# Designing a nanobody against the YcgR PilZ domain

The target is the PilZ domain of the flagellar brake protein YcgR from Thauera aminoaromatica.

Target sequence: QRREFYRLQVPLAHELSCLLKAEDLARKPVEVSARVIDIGAGGVAVVVPTGAAEFVIGGTLPACRLALPDGEPIELDLEVRNLNRQTQRNGTEQLRVGLRFAALPRAADTRIQRYIFK

Starting nanobody, numbered sequentially: QLQLVESGGGLVQAGGSLRLSCTASGRTNLMGWFRQGPGKEREFVASIFWTFGTPYYADSVKGRFTISRDNAKNTLYLQMNSLKSEDTAVYYCAKTTNPLSSRLVGRESTYDVWGKGTRVTVSS

This is the structural model for those sequences.
Amino acid sequence: QRREFYRLQVPLAHELSCLLKAEDLARKPVEVSARVIDIGAGGVAVVVPTGAAEFVIGGTLPACRLALPDGEPIELDLEVRNLNRQTQRNGTEQLRVGLRFAALPRAADTRIQRYIFK
Amino acid sequence: QLQLVESGGGLVQAGGSLRLSCTASGRTNLMGWFRQGPGKEREFVASIFWTFGTPYYADSVKGRFTISRDNAKNTLYLQMNSLKSEDTAVYYCAKTTNPLSSRLVGRESTYDVWGKGTRVTVSS
């Protein structure tokens, strides 16, 4: 089985959060509390409101935080890999942001793998 | 169904301290405090991203007020020190479950559940 490609879908009832350290449209620092919709060994996908921050494919978001249920949030760097605009059932616009783990400490990797393959 | 219950308001002398509490039910992404002084519009005081503990403060209260939460009790706190007469207000607890940018923590429209408020009076 190729573990590096597996993506665990996160149900709404088991909300996981990611705090993104990004920039707004005026290039000022902003933090975005985003909902995690899937997680794999190499990254996460999150949803945020459209316009919450300026995301650039290839850009790095340093010192973000990923909250897993088994302990304190993990500090990690994330790289923006893809952006997809979505319209919710109620007409609300949101952005799906695909994020790669850019620098993942070994202890953090172990916690992530344990969550995915529990 | 969702409800916020504030407590801890009262009369305190200038320079004194007071601790407000707000008990919530259900999930929370961001919780915070607003206040409305006599004859004034309601204004942002402080908020906290619940899971991460990241706080945000209005400039007028930085260094004097500390926001915190107790996840086990689902309770938000506001420790108010070095109180001044201009801190006299009804203090409101508020929350949202929505994902959001920190640029929006000070806007009333960000919050979709509100408490009824607790009165703080600072006497000279």
């Amino acid at each position: 089985q190729r573990r590096e490609f597996y993506r665990l879908q996160v149900p709404l009832a088991h909300e996981l959060s990611c705090l993104l350290k990004a920039e707004d449209l005026a290039r000022k620092p902003v933090e975005v509390s985003a909902r995690v919709i899937d997680i794999g060994a190499g990254g996460v996908a999150v949803v945020v409101p459209t316009g919450a921050a300026e995301f650039v494919i290839g850009g790095t978001l340093p010192a973000c935080r990923l909250a897993l249920p088994d302990g304190e949030p993990i500090e990690l760097d994330l790289e923006v890999r893809n952006l997809n605009r979505q319209t919710q059932r109620n007409g609300t616009e949101q952005l799906r942001v695909g994020l790669r783990f850019a620098a993942l400490p070994r202890a953090a990797d172990t916690r992530i793998q344990r969550y995915i393959f529990k | 169904q969702l409800q916020l219950v504030e407590s801890g308001g009262g009369l305190v002398q200038a320079g004194g301290s007071l601790r407000l509490s707000c008990t919530a039910s259900g999930r929370t992404n961001l919780m915070g405090w607003f206040r409305q002084g006599p004859g004034k519009e309601r204004e942002f005081v402080a908020s906290i991203f619940w899971t991460f503990g990241t706080p945000y403060y209005a400039d007028s209260v930085k260094g004097r007020f500390t926001i915190s939460r107790d996840n086990a009790k689902n309770t938000l706190y506001l420790q108010m020190n070095s109180l001044k007469s201009e801190d006299t207000a009804v203090y409101y607890c508020a929350k949202t479950t929505n994902p959001l940018s920190s640029r929006l923590v000070g806007r009333e429209s960000t919050y979709d559940v509100w408490g009824k408020g607790t009165r703080v009076t600072v006497s000279s």

All structures and binding effects described here are computed predictions, not laboratory measurements.

## CDR3 and its neighbors along the target strand

The first variant replaces P with S at position 99, in the binder's CDR3, and the predicted effect is positive. Proline only brushes the target, whereas serine rests against target A34 and hydrogen-bonds to the backbone of target R35 and V47. Binder N29 also gains a bond to the backbone of target S33. Removing the rigid ring may help the loop settle, and S99 is kept.

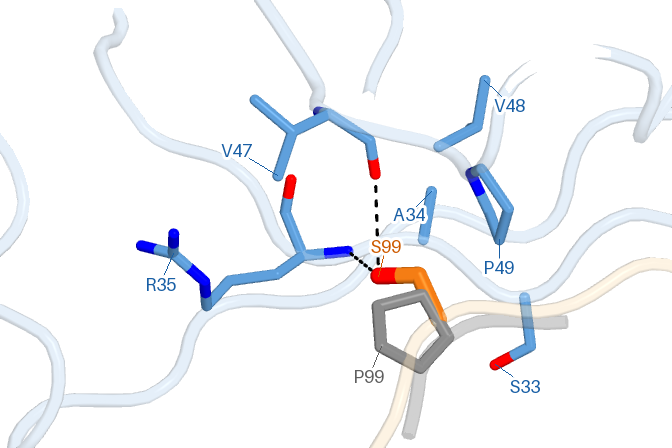
P to S at position 99 near target S33 to R35 and V47, with the old side chain gray, the new one orange and target residues blue. Each close-up shows one of several predicted models, with close polar atoms joined by dashes; the text follows the consensus of the predictions, so the two can differ.

Next come N to Y at position 29, in CDR1, and S to N at position 101, in CDR3. The predicted effect is strongly negative. N29 and S101 had hydrogen-bonded to target S33 and A52, respectively. This variant cannot be placed reliably on the target, so its contacts offer no explanation, and it is dropped.

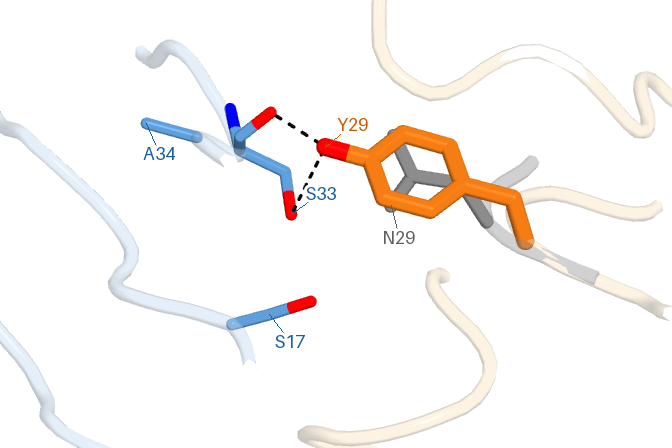
N to Y at position 29, with target S17, S33 and A34.

Combining S to Y at position 99 with L to V at position 100 has a slightly positive predicted effect. Tyrosine trades serine's hydrogen bonds for packing across target S17, S33, A34 and R35, a strand surface that plausibly suits a flat ring. V100 maintains the backbone pairing with target S33, while binder N29 loses its added bond. Both replacements carry forward, with neither isolated as the cause.

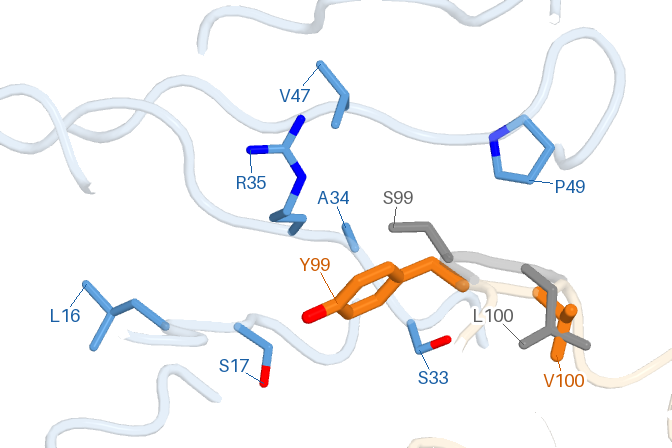
S to Y at position 99 and L to V at position 100, with target S17 and S33 to R35.

## Where CDR2 and CDR3 meet the target

With F to W at position 52, in CDR2, and S to I at position 101, the predicted effect is strongly negative. Tryptophan covers the same target patch as phenylalanine (S17, C18, L19, R65, A67 and P73), but exchanges a backbone hydrogen bond to target R65 for a bond to target S33. Isoleucine adds contact with target V32 and P49. Binder F49 loses target L19, and binder Y99 shifts away from target S33 and R35, suggesting that the added bulk disturbs the neighbors. Neither replacement stays.

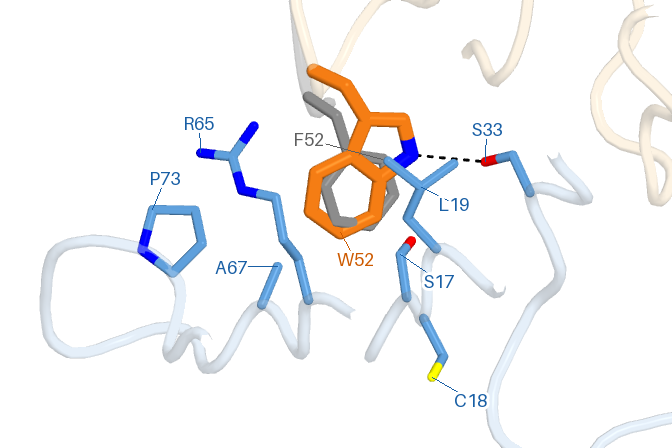
F to W at position 52, with target S17 to L19, R65, A67 and P73.

Y to F at position 99 plus S to T at position 101 comes out about neutral in the prediction. Phenylalanine covers the same residues as tyrosine, so the ring seems to matter more than the hydroxyl. Threonine reaches target V32 as well as A52, but binder V100 loses a bond to target S33 and binder R103 leaves target V30. The best design so far stands.

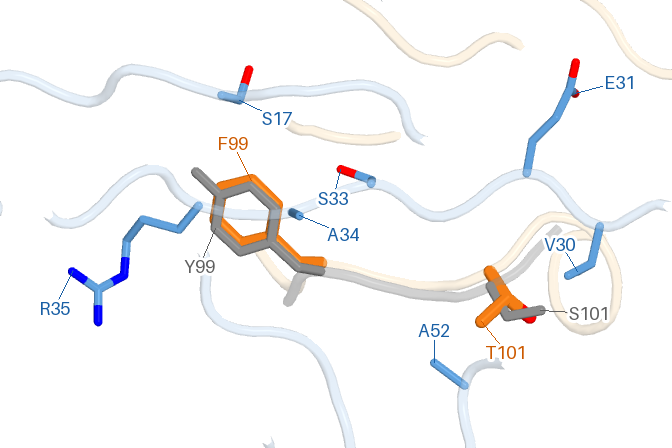
Y to F at position 99 and S to T at position 101, with target S17, S33 to R35 and A52.

The next variant combines N to K at position 29, F to L at position 49, T to V at position 54 and S to T at position 101. Its predicted effect is positive. K29 swaps a hydrogen bond with target S33 for a salt bridge with target E15, which binder R27 already engages. In CDR2, L49 keeps target L19 but releases S33, and V54 gives up a hydrogen bond to target R65. T101 again reaches target V32, and binder Y99 now bonds to target S17. The added charge pairing is a plausible contributor, though it is not tested alone. All four replacements enter the best design so far.

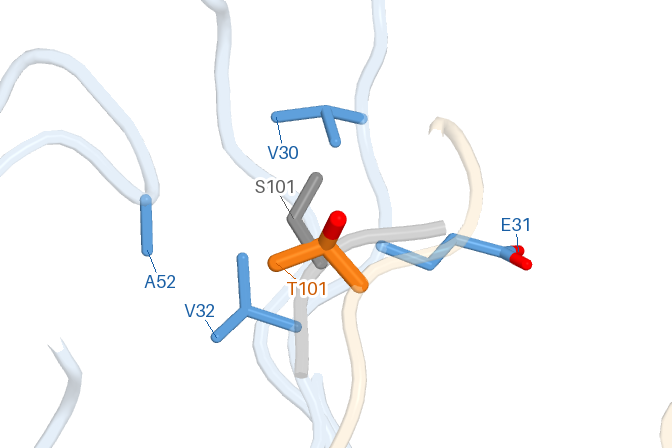
S to T at position 101, with target V30 to V32 and A52.

For F to T at position 52 with T to V at position 101, the predicted effect is strongly negative. No dependable complex emerges, and the variant is discarded. Threonine is probably too small to cover the phenylalanine's patch around target L19, A67 and P73, whereas valine closely matches the shape of the residue it replaces.

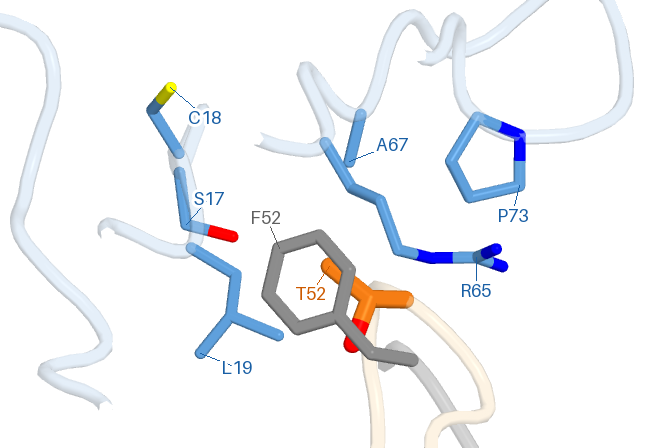
F to T at position 52, with target S17 to L19, R65, A67 and P73.

## Around target D24, V30 and A52

A negative predicted effect follows from T to I at position 51, V to P at position 100, R to S at position 103 and S to D at position 109. P100 preserves the backbone bond with target S33, position 51 remains marginal, and position 109 makes no lasting contact. S103, however, loses the salt bridge to target D24. Binder R27 also lets go of target E15, and binder Y99 loses its bond to target S17. These losses may add up, and the variant is set aside.

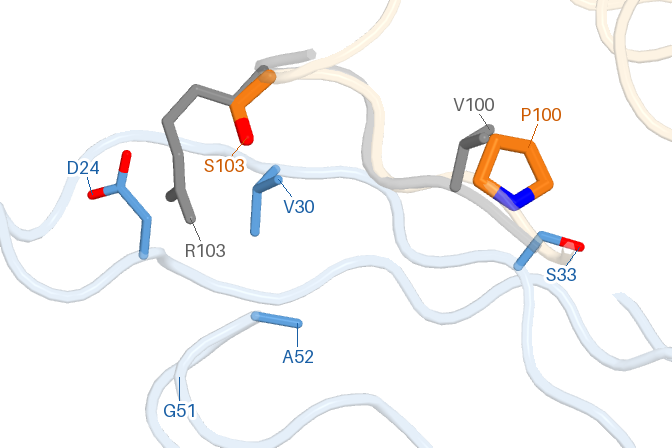
V to P at position 100 and R to S at position 103, with target D24, V30 and S33.

N to R at position 98 with T to V at position 101 leaves predicted binding about unchanged. Position 98 has no stable target contact either way, and valine sits against target V32 and A52 as threonine does. Binder R103 gains bonds to the backbone of target G51 and A52, while binder R27 and Y99 lose some contact. Nothing is adopted, but valine's tolerance here points to the loss of F52 as the problem in the earlier pairing.

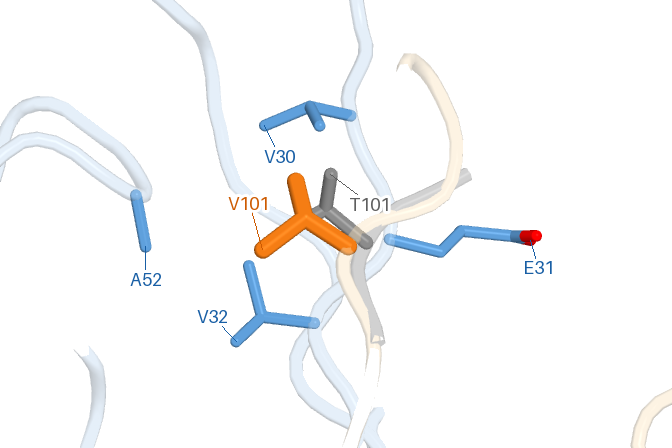
T to V at position 101, with target V30 to V32 and A52.

When V to T at position 54 accompanies R to P at position 103, the predicted effect is roughly neutral. Either residue at 54 only grazes the target. Proline gives up the salt bridge with target D24 and leans on target V30, so that bridge appears dispensable. V54 and R103 remain.

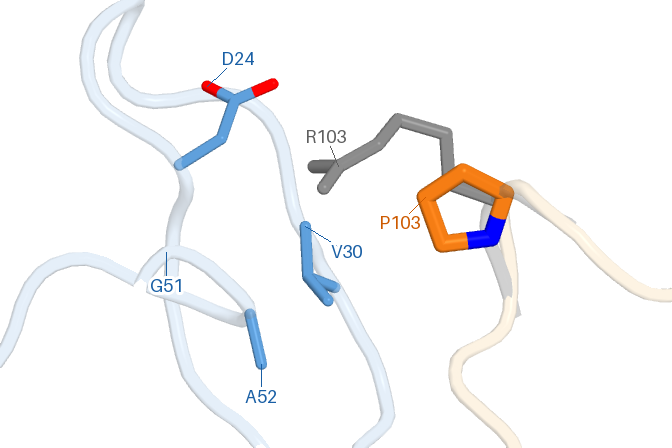
R to P at position 103, with target D24, V30, G51 and A52.

## Across the interface, from target E15 to A52

Another variant makes K to Y at position 29, Y to F at position 99, V to P at position 100 and T to V at position 101. The predicted effect is strongly negative. The salt bridge from position 29 to target E15 becomes a hydrogen bond, and F99 lacks the hydroxyl that bonded to target S17. P100 and V101 retain their predecessors' contacts. F99 and V101 each appear in neutral variants, so suspicion falls on the lost charge, the proline or the combination. None is kept.

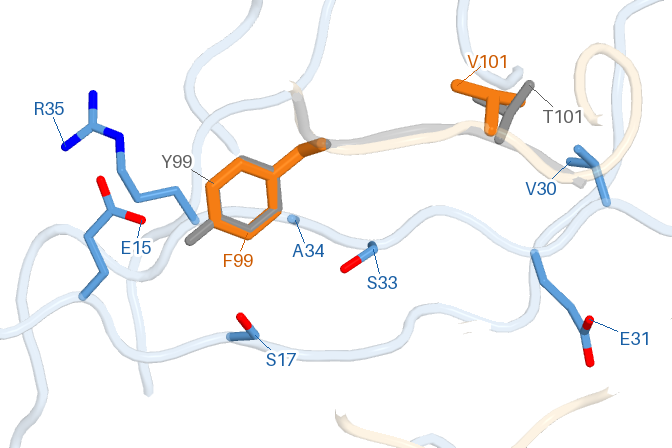
Y to F at position 99 and T to V at position 101, with target S17, E31 and S33 to R35.

R to Y at position 27, in CDR1, together with T to Y at position 101 has a strongly negative predicted effect. The model finds no convincing arrangement, so the cause is uncertain. Tyrosine cannot reproduce R27's salt bridge to target E15, and a large ring at 101 may crowd target V32 and A52. Both are dropped.

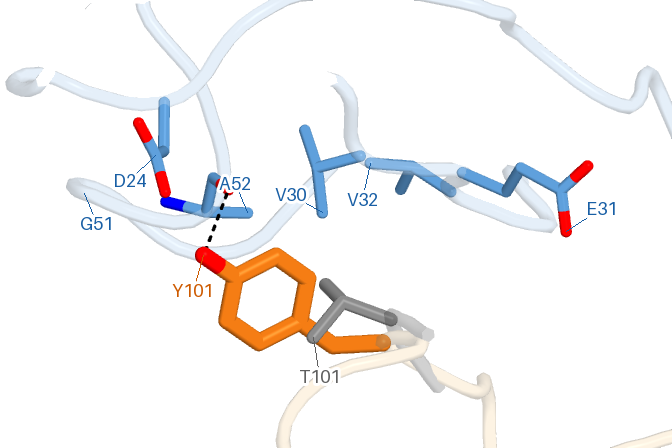
T to Y at position 101, with target V30 to V32, G51 and A52.

For F to E at position 52 with T to M at position 101, the prediction is also strongly negative. Again there is no trustworthy complex to inspect. Glutamate would put a charge where the ring covered a largely nonpolar patch, and methionine may be too long beside target V32 and A52. The best design so far is unchanged.

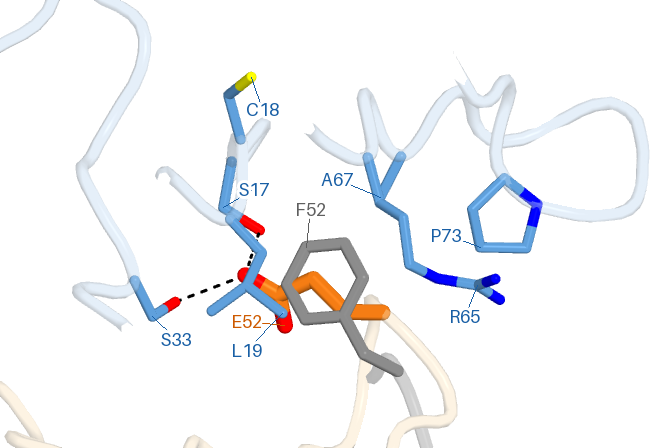
F to E at position 52, with target S17 to L19, R65, A67 and P73.

On its own, R to Y at position 103 has an essentially neutral predicted effect. Tyrosine loses the bridge to target D24 but lies against target V30 and bonds to the backbone of target G51 and A52. Binder R27 and T101 each lose some packing. Gains and losses seem to balance, and R103 stays.

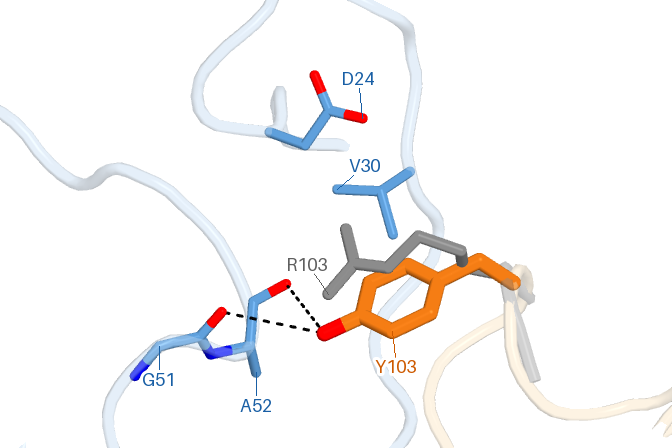
R to Y at position 103, with target D24, V30, G51 and A52.

Pairing R to K at position 27 with T to E at position 101 gives a negative predicted effect. Lysine preserves both the packing and the salt bridge with target E15. Glutamate touches target V30 and V32 but leaves A52, while binder R103 gains contacts with target V30, G51 and A52. An acid near target D24 and E31 may be unfavorable, although the contacts do not settle which replacement is responsible. Neither is retained.

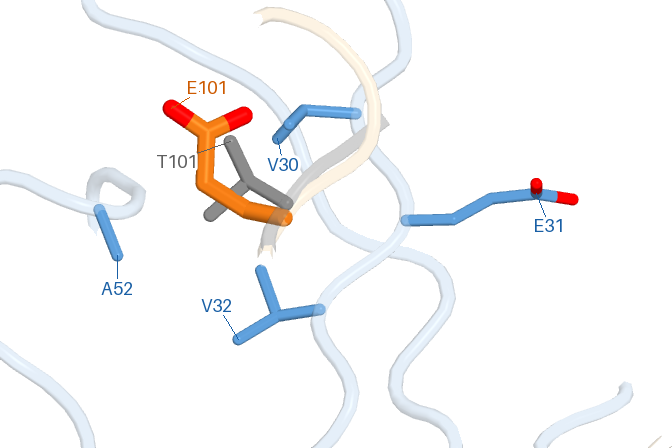
T to E at position 101, with target V30, E31, V32 and A52.

## The whole interface

The best design overall carries K29, L49, V54, Y99, V100 and T101 as its replacements. Their combined predicted effect relative to the start is strongly positive, and the interface is modelled with confidence.

Final sequence: QLQLVESGGGLVQAGGSLRLSCTASGRTKLMGWFRQGPGKEREFVASILWTFGVPYYADSVKGRFTISRDNAKNTLYLQMNSLKSEDTAVYYCAKTTNYVTSRLVGRESTYDVWGKGTRVTVSS

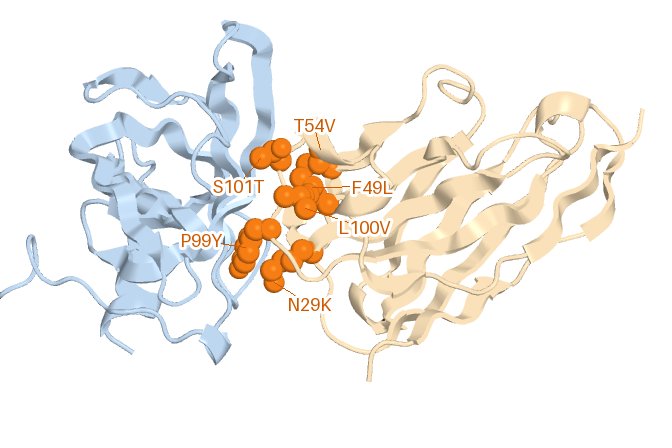
The final complex, with the target pale blue, the binder pale orange and side chains that differ from the start as orange spheres.

The predictions favor a binder with phenylalanine at 52 over the target's L19, A67 and P73 patch, and an aromatic ring at 99 across target S33 to R35. Binder V100 and S102 pair through their backbones with target S33 and E31, supported by binder Y56 at target E31 and binder L49 at target L19. Positive side chains at 27 and 29 suit target E15, and a compact residue such as threonine or valine at 101 fits against target V32 and A52. Binder positions 54, 98 and 103 appear more forgiving.

The predictions argue against replacing F52, and against tyrosine at 27 or 29, proline at 100, and larger or acidic side chains at 101. Each of those cautions is an inference from variants carrying several replacements.